User: The target is a TPR repeat protein from Pseudomonadota, annotated FOG: TPR repeat, possibly just one domain of it.

Target sequence: MMSAESIRYLREQGRHEDARNLAVQLTEDFPTDAELQYEAACVHDYLGLEAEAVPYYLNAISGELSETLLRGAYLGLGSTYRALGEYMLALNTFDEGLAQFPDAHELHVFKAMALFNVGESRQSVETLLKVIAATSQDPYVQEYRRAIALYSEDLTRTWRE

Starting minibinder: KKISLDEEVFFVFIEFMYQKLKTNYNPSDLDELRQLAERYKEKGQPEEYISGLEQLISYFESR

The two are predicted to dock like this:
Amino acid sequence: MMSAESIRYLREQGRHEDARNLAVQLTEDFPTDAELQYEAACVHDYLGLEAEAVPYYLNAISGELSETLLRGAYLGLGSTYRALGEYMLALNTFDEGLAQFPDAHELHVFKAMALFNVGESRQSVETLLKVIAATSQDPYVQEYRRAIALYSEDLTRTWRE
Amino acid sequence: KKISLDEEVFFVFIEFMYQKLKTNYNPSDLDELRQLAERYKEKGQPEEYISGLEQLISYFESR
Repeated sequence: MMSAESIRYLREQGRHEDARNLAVQLTEDFPTDAELQYEAACVHDYLGLEAEAVPYYLNAISGELSETLLRGAYLGLGSTYRALGEYMLALNTFDEGLAQFPDAHELHVFKAMALFNVGESRQSVETLLKVIAATSQDPYVQEYRRAIALYSEDLTRTWRE
Repeated sequence: KKISLDEEVFFVFIEFMYQKLKTNYNPSDLDELRQLAERYKEKGQPEEYISGLEQLISYFESR
């Protein structure tokens, strides 16, 4: 949507408060436009207005977003909930996103951070090891890819038995 | 607090829409402007803003 592009344009110029003011007005004028809701969420989130960003993210997800924007909205909402200390809401949000985008590595990474916050340290590390094994381009890490993947299946396993 | 955009912000918004339509014309973008102009009229936005939107719409309708 052209109006959503204008919000992004202002942000790219470093005019973040102007972009926020425009986004607030445009979402009031077009309250069912999911892309505008998403851009409003992003600009509030960027400005550290996390609590204000939440309803915009929720409105965006409930509307019609492209796969790219929907994936970004789940990441943004989950990260915003985590920043607010709403760790269970963050985990639920990431899981909802992963149900639709199971191979979204960024969603797995942010979920792993929320898992740490709720005391699920083993699952957090296992998740991150799976992402590293799947995505690393470092040749020294790649040398150990099989071992990393093996340990990511159960980090507490010992091999003495 | 503000019912309308700052004049400078509105002008940047108008210029962005003009350049977008000039370089990559899309009828749905023009429909969006028509809807925005109607919303502005309904809300009693400044006549300068409404006129600016209508001039932009008219310019591209004539092409």

All structures and binding effects here are predicted by computer, not measured.

Step one is S4K with R39N. Binder Ser4, in a loop, grazes target Gln25, while Arg39, on the second helix, rests against target Asp29 and hydrogen-bonds to its backbone. Is binding enhanced?

Advisor: Yes, it is predicted to be enhanced, and this becomes the working design. Asn39 keeps arginine's contacts and adds another hydrogen bond to target Asp29. Lys4 and nearby Asp6 make backbone hydrogen bonds with target Asn21, and binder Gln45 bonds to target Gln25. These polar links may explain the gain, though neither mutation can be credited alone.

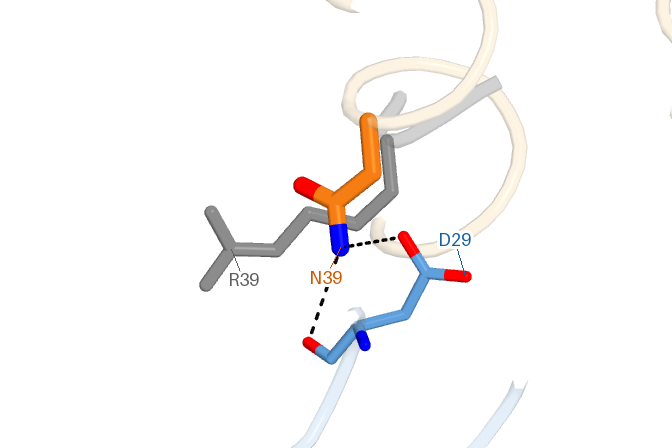
R39N beside target Asp29, with the old side chain in gray, the new one in orange and target residues in blue. Only one of the repeated predictions is pictured each time, with dashes for its possible hydrogen bonds; some don't hold up in repeat predictions, and the text doesn't count them.

User: Next come V12I, D29E and N39R. Val12, on the first helix, brushes target Tyr9, Leu10 and Arg15. The binder's own Asp29 lies against target Met2, and Asn39 bonds to target Asp29. Does this variant at least match the working design?

Advisor: No, it is predicted to fall far short. Ile12 still makes only glancing contact. Glu29 stays on Met2 but brings its negative charge near target Glu5, which may repel it. Arg39 gives up the extra hydrogen bond, and both backbone bonds to target Asn21 disappear.

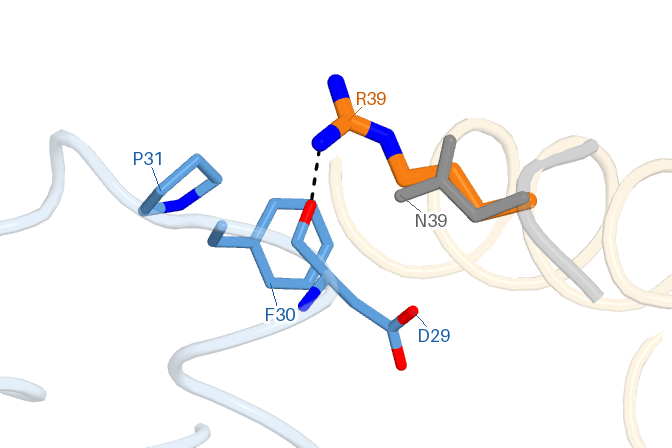
N39R with target Asp29, Phe30 and Pro31.

User: Binder Phe16 sits on target Glu5, Ser6 and Tyr9, Leu33 touches target Met2, and Lys43 forms a salt bridge with target Asp29. If we introduce F16I, L33A and K43R, should we expect improvement?

Advisor: No, expect a decline. Arg43 preserves the salt bridge, but Ile16 no longer reaches Glu5 and Ala33 leaves Met2. The bonds to target Asn21 and to the backbone of target Asp29 also go. The two smaller side chains probably cover less of the target's surface.

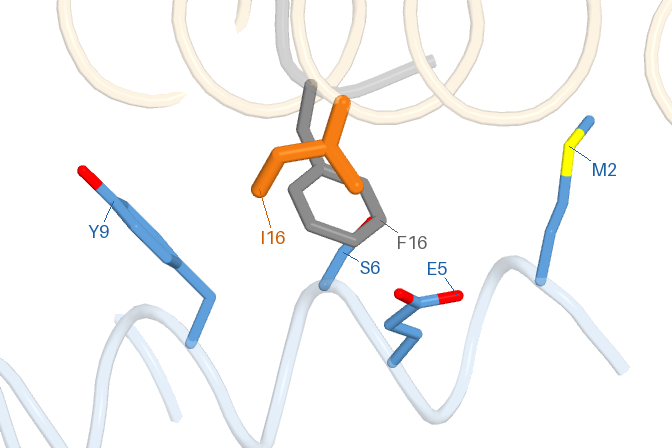
F16I with target Met2, Glu5, Ser6 and Tyr9.

User: Glu15 and Thr23, on the binder's first helix, have no lasting target contact. Does E15F with T23K show enhanced affinity?

Advisor: No, predicted affinity is diminished. Neither new residue engages the target, yet binder Lys20 loses its salt bridge to target Glu5, Phe13 leaves target Ser6, and Asp6 loses its bond to target Asn21. The effect seems indirect, and the contacts don't reveal its cause.

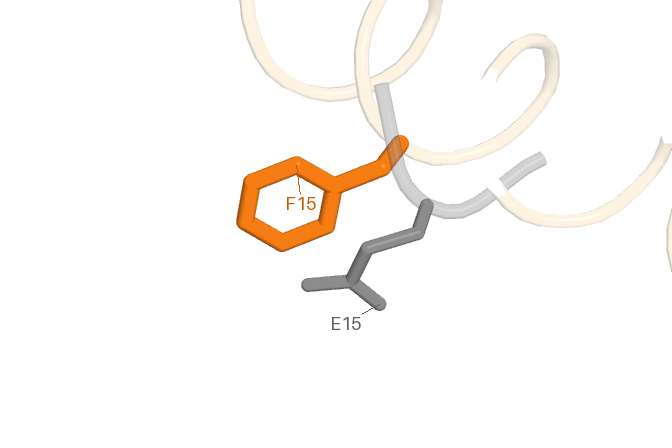
E15F, with no target residue near enough to draw.

User: Binder Lys1 skims target Glu28. Leu5 nestles against target Asn21, Leu22 and Gln25, and Leu36 against target Leu26, Asp29 and Phe30. Are K1R, L5G and L36F likely to reinforce the interaction?

Advisor: No, they are predicted to undermine it severely, leaving no reliable docking arrangement. Glycine removes a hydrophobic side chain and loosens the loop, while phenylalanine may crowd a site that suits leucine. Either could be responsible.

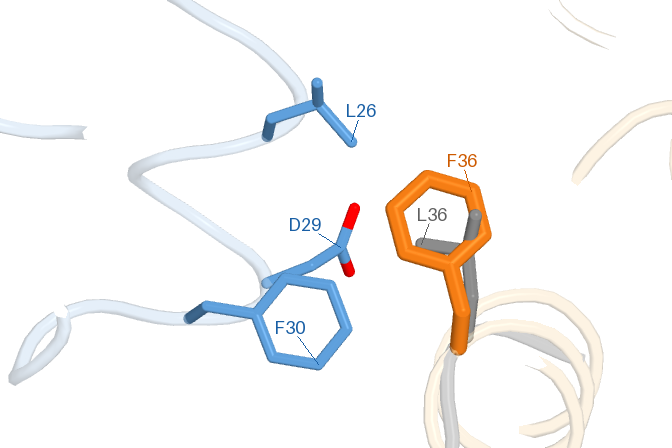
L36F, laid onto the earlier design's pose, with target Leu26, Asp29 and Phe30.

User: What is your verdict on F16A with D29E: help, hindrance or neither? Binder Phe16 covers target Glu5, Ser6 and Tyr9, and binder Asp29 touches target Met2.

Advisor: A major hindrance in the prediction, which cannot place the binder with confidence. Alanine's methyl group probably cannot stand in for a broad ring. D29E also features in the second step's large decline, so it may contribute.

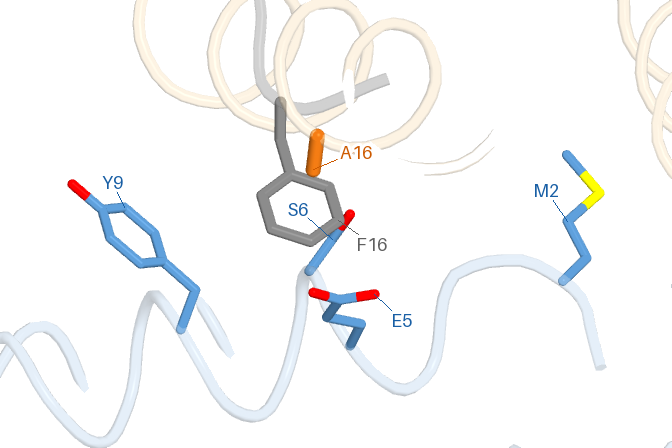
F16A with target Met2, Glu5, Ser6 and Tyr9.

User: Binder Lys20 touches target Met2 and pairs with target Glu5, Leu36 meets target Leu26, Asp29 and Phe30, and Gln45 bonds to target Gln25. Is binding enhanced by K20E, L36K and Q45N?

Advisor: No, predicted binding is greatly diminished, with no dependable model of the complex. Plausibly, Glu20 turns attraction to Glu5 into repulsion, and Lys36 pushes a charge into a largely hydrophobic patch. The shorter Asn45 may also miss its partner.

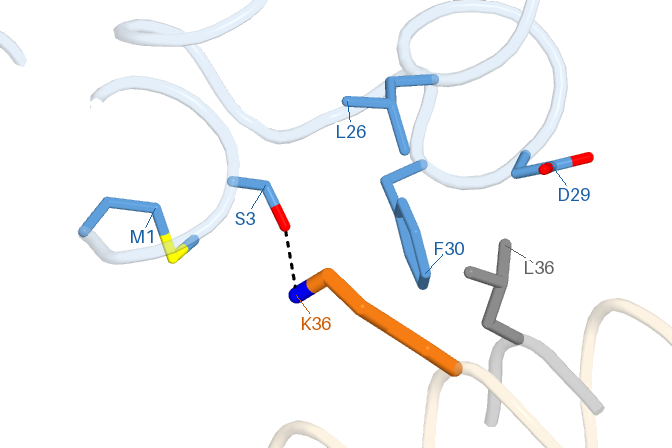
L36K with target Met1, Ser3, Leu26, Asp29 and Phe30.

User: Binder Lys4 has a backbone bond with target Asn21, and Glu8 a salt bridge with target Arg15. Glu32 touches target Met1 and Phe30, bonds to Ser3, and lies near the like-charged Asp33. I need something at least as good as the working design. Do K4F, E8K and E32D clear that bar?

Advisor: No, the prediction falls short. Phe4 only grazes target Gln25, Lys8 has no stable partner, and Asp32 rests on target Met1 and Met2 without the Ser3 bond. Binder Phe13 gains contact with Met2, but hydrogen bonds to target Asn21 and Gln25 vanish. Reversing the charge opposite Arg15 is a likely cost.

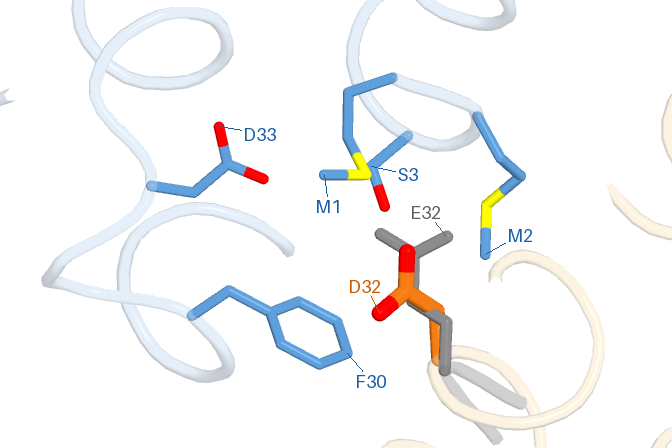
E32D with target Met1, Met2, Ser3, Phe30 and Asp33.

User: Binder Ile3 touches target Val24 and has a backbone bond with Gln25. Phe16 lies on target Glu5, Ser6 and Tyr9, while Leu21 makes no regular contact. Should we expect improvement from I3F, F16M and L21F?

Advisor: No, expect a steep decline, with no convincing bound position. Methionine is hydrophobic but flexible and lacks a flat face, so position 16 may need shape as well as greasiness. The two added rings could also disturb the loop or fold.

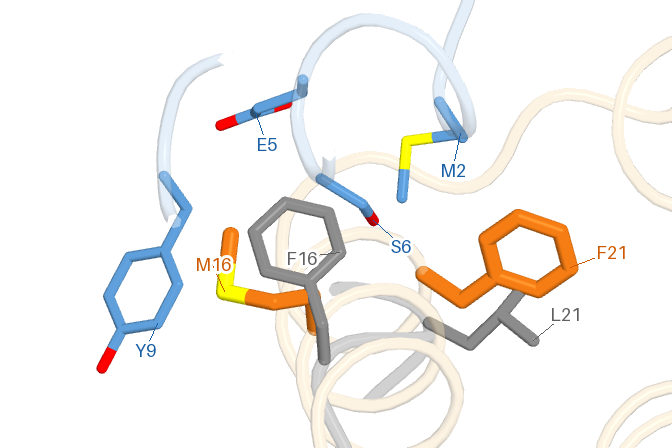
F16M and L21F with target Met2, Glu5, Ser6 and Tyr9.

User: Binder Glu7 and Ala37 have no persistent target contact, and Val12 lightly touches target Tyr9, Leu10 and Arg15. Does the variant with E7T, V12I and A37L show enhanced affinity?

Advisor: Yes, predicted affinity is greatly enhanced, and this is the new working design. Ile12 now packs against Tyr9 and Leu10, while Thr7 and Leu37 stay off the target. Binder Phe13 reaches target Phe30, Lys1 pairs with target Glu28, Ile3 settles on target Gln25, and Asp6 escapes the like charge of target Asp18. The backbone bonds of binder Ile3 and Lys4 are lost.

Better hydrophobic packing is a plausible reason. But V12I makes no such contact in the second step, so its value may depend on the accompanying mutations, perhaps through how the helices sit.

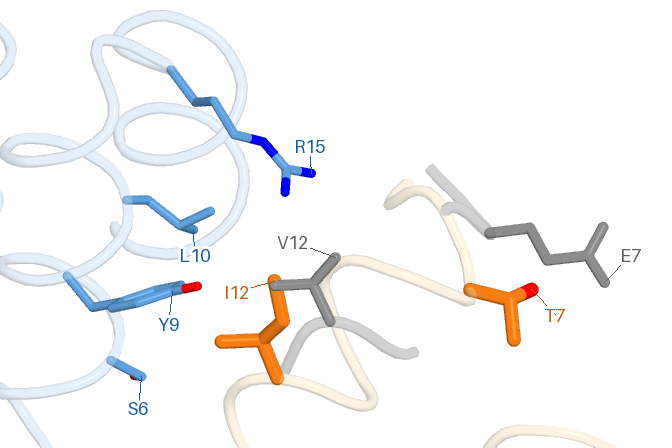
V12I and E7T with target Ser6, Tyr9, Leu10 and Arg15.

User: Binder Ile3 now rests on target Gln25, Met17 on target Met2 and Ser3, and Lys20 bonds to the backbone of target Met1. Are I3A, M17I and K20E likely to reinforce the interaction?

Advisor: No, they are predicted to weaken it sharply. Ala3 and Ile17 hardly reach their partners, and Glu20 sits near the negative target Glu5. Binder Lys1 loses its salt bridge, and binder Asp29 leaves Met2. Shorter reach and charge repulsion probably loosen both ends of the interface.

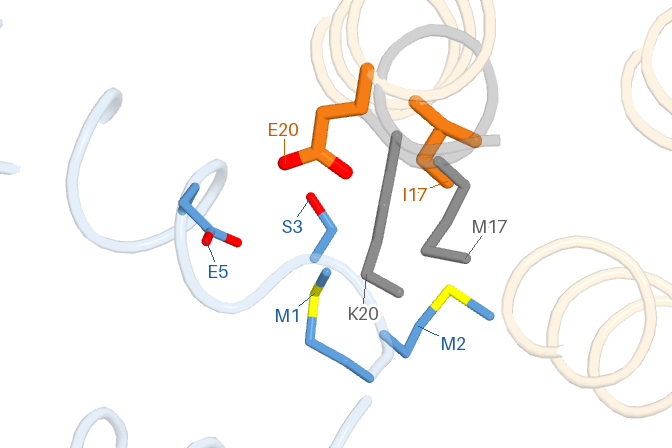
M17I and K20E with target Met1, Met2, Ser3 and Glu5.

User: Binder Glu8 pairs with target Arg15, Val9 fits against target Asp18 and Leu22, and binder Asp29 touches target Met2 and bonds to the Met1 backbone. Would E8D, V9F and D29K help, hinder or do neither?

Advisor: They are predicted to hinder badly, and no trustworthy complex emerges. Asp8 keeps the charge but may be too short, Phe9 may overfill valine's space, and Lys29 may be repelled by the target's positive amino terminus. Their shares cannot be separated.

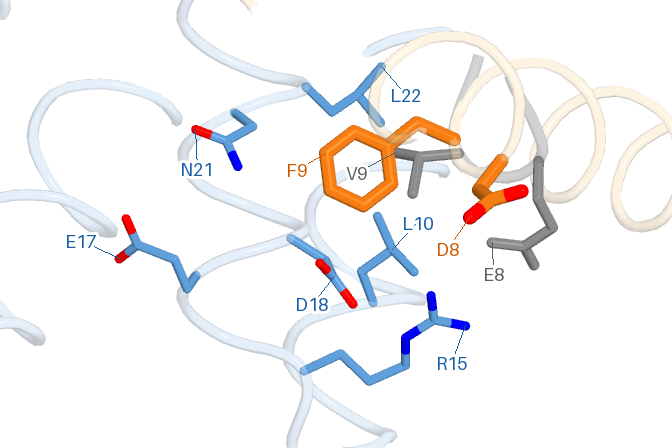
V9F and E8D with target Leu10, Arg15, Glu17, Asp18, Asn21 and Leu22.

User: Binder Val9 contacts target Asp18 and Leu22, Phe13 lies among target Leu22, Leu26 and Phe30, and Lys20 bonds to target Met1. Is binding enhanced by V9M, F13W and K20W?

Advisor: No, it is predicted to drop sharply, and the binder's placement becomes uncertain. All three side chains grow, which may hold the first helix away from a surface it already fits. Trp20 also removes lysine's amino group.

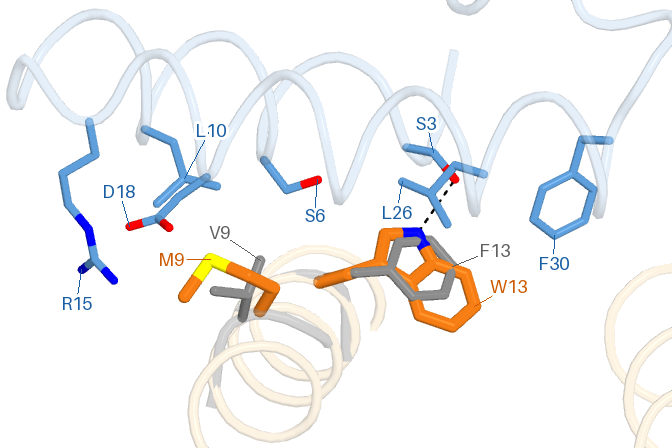
F13W and V9M with target Ser3, Ser6, Leu10, Arg15, Asp18, Leu26 and Phe30.

User: In the present working design, binder Asn39 and Gln45 no longer hold any target residue steadily. Does N39R with Q45M do at least as well?

Advisor: No, it is predicted to fall short. Met45 finds no partner, while Arg39 rests on target Asp29 and bonds to its backbone. Binder Ile3 shifts its packing from target Gln25 to Val24, and it and Lys4 regain their backbone bonds. However, Lys1 loses its salt bridge and Phe13 leaves target Leu26. The added hydrogen bonds apparently do not repay those losses.

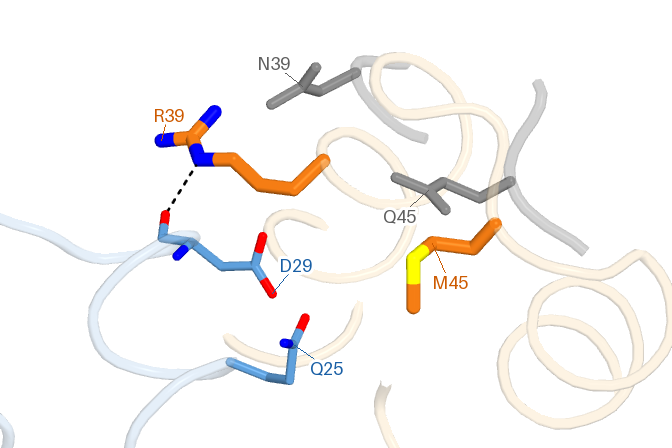
N39R and Q45M with target Gln25 and Asp29.

User: Binder Leu5 sits on target Asn21, Leu22 and Gln25, and Phe16 on target Glu5, Ser6 and Tyr9. Tyr40 touches and hydrogen-bonds to target Asp29. Should we expect improvement from L5H, F16N and Y40F?

Advisor: No, expect a large decline, without a credible docked structure. Two hydrophobic contacts turn polar and Tyr40 loses its hydroxyl, so three separate footholds probably weaken together.

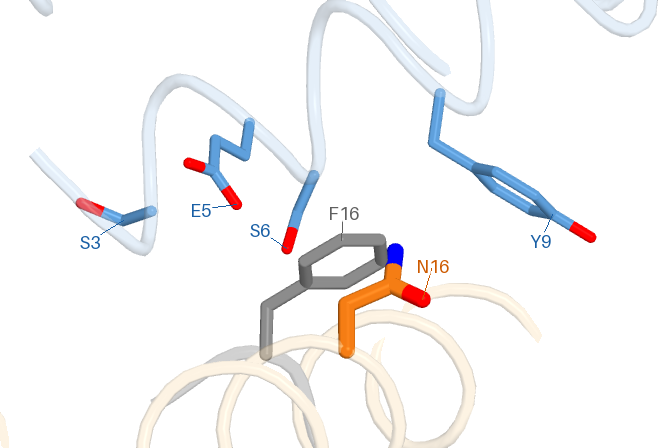
F16N with target Ser3, Glu5, Ser6 and Tyr9.

User: Binder Leu36 lies against target Asp29 and Phe30, and Tyr40 bonds to that same aspartate. Does L36Y with Y40F show enhanced affinity?

Advisor: No, computed affinity is much diminished, and no clear binding mode remains. Tyrosine may be too bulky at 36, as phenylalanine may be, and Phe40 cannot donate the hydrogen bond. Neither mutation is tested alone.

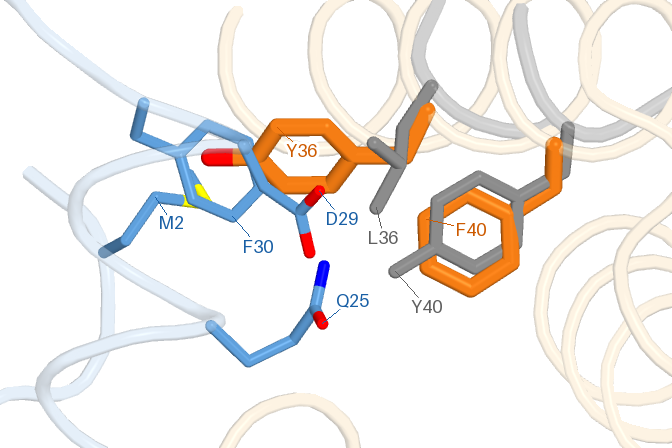
L36Y and Y40F, laid onto the earlier design's pose, with target Met2, Gln25, Asp29 and Phe30.

User: Binder Phe16 covers target Glu5, Ser6 and Tyr9, and Leu33 touches target Met2. Are F16H and L33K likely to reinforce the interaction?

Advisor: No, they are predicted to undermine it heavily, again with no settled placement. Histidine keeps a ring, but a smaller, more polar one, and lysine brings a charge beside Met2. Both probably erode hydrophobic packing.

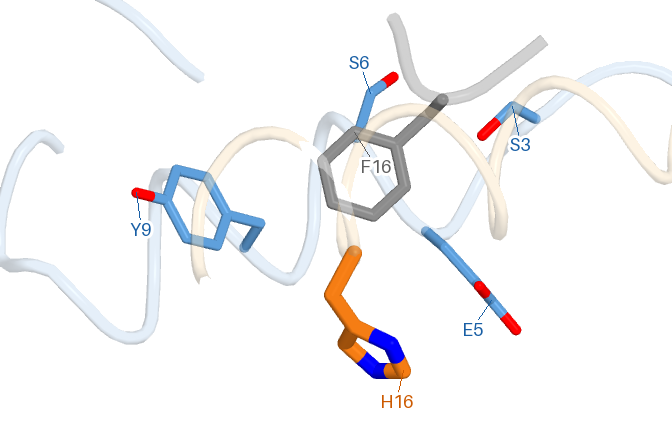
F16H, laid onto the earlier design's pose, with target Ser3, Glu5, Ser6 and Tyr9.

User: Which design is best overall, and what does this target want?

Advisor: The design from step ten, carrying S4K, E7T, V12I, A37L and R39N, has a confidently modelled interface and is predicted to bind far better than the start.

Its sequence: KKIKLDTEVFFIFIEFMYQKLKTNYNPSDLDELRQLLENYKEKGQPEEYISGLEQLISYFESR

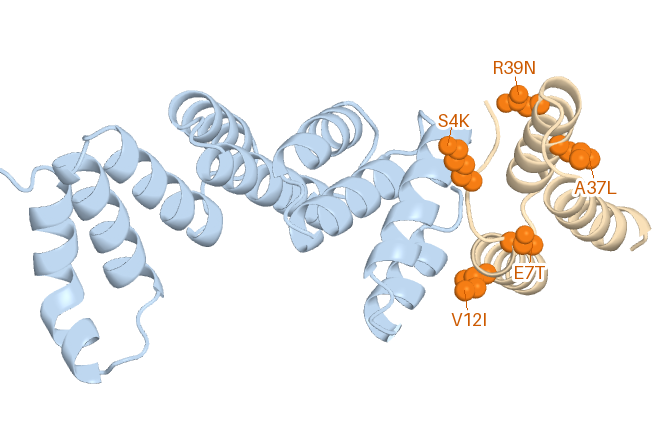
The whole final complex, with the target in pale blue, the binder in pale orange and side chains that differ from the start as orange spheres.

Because the mutations come in groups, each positional preference is an inference. The predictions favor a closely fitted hydrophobic strip along the binder's first helix and the loop before it: Ile3 on target Gln25, Leu5 and Val9 around Leu22, Ile12 on Tyr9 and Leu10, and Phe13 against Leu22, Leu26 and Phe30. Phe16 covers target Glu5, Ser6 and Tyr9, and every variant replacing it fares worse. Binder Met17, Asp29, Glu32 and Leu33 gather around target Met2, while Leu36 meets target Phe30.

Around that strip, they favor matched polar partners: binder Lys1 for target Glu28, Glu8 for Arg15, Lys20 and Asp29 for the Met1 backbone, and Tyr40 for the target's Asp29. Asparagine is preferred to arginine at binder position 39, although it makes no lasting contact in the final model.

The predictions argue against glutamate at binder positions 20 or 29, near target Glu5, and against a positive charge facing target Arg15. They also disfavor bulkier side chains at 9, 13 and 36, and smaller or more polar ones at 5, 16 and 33.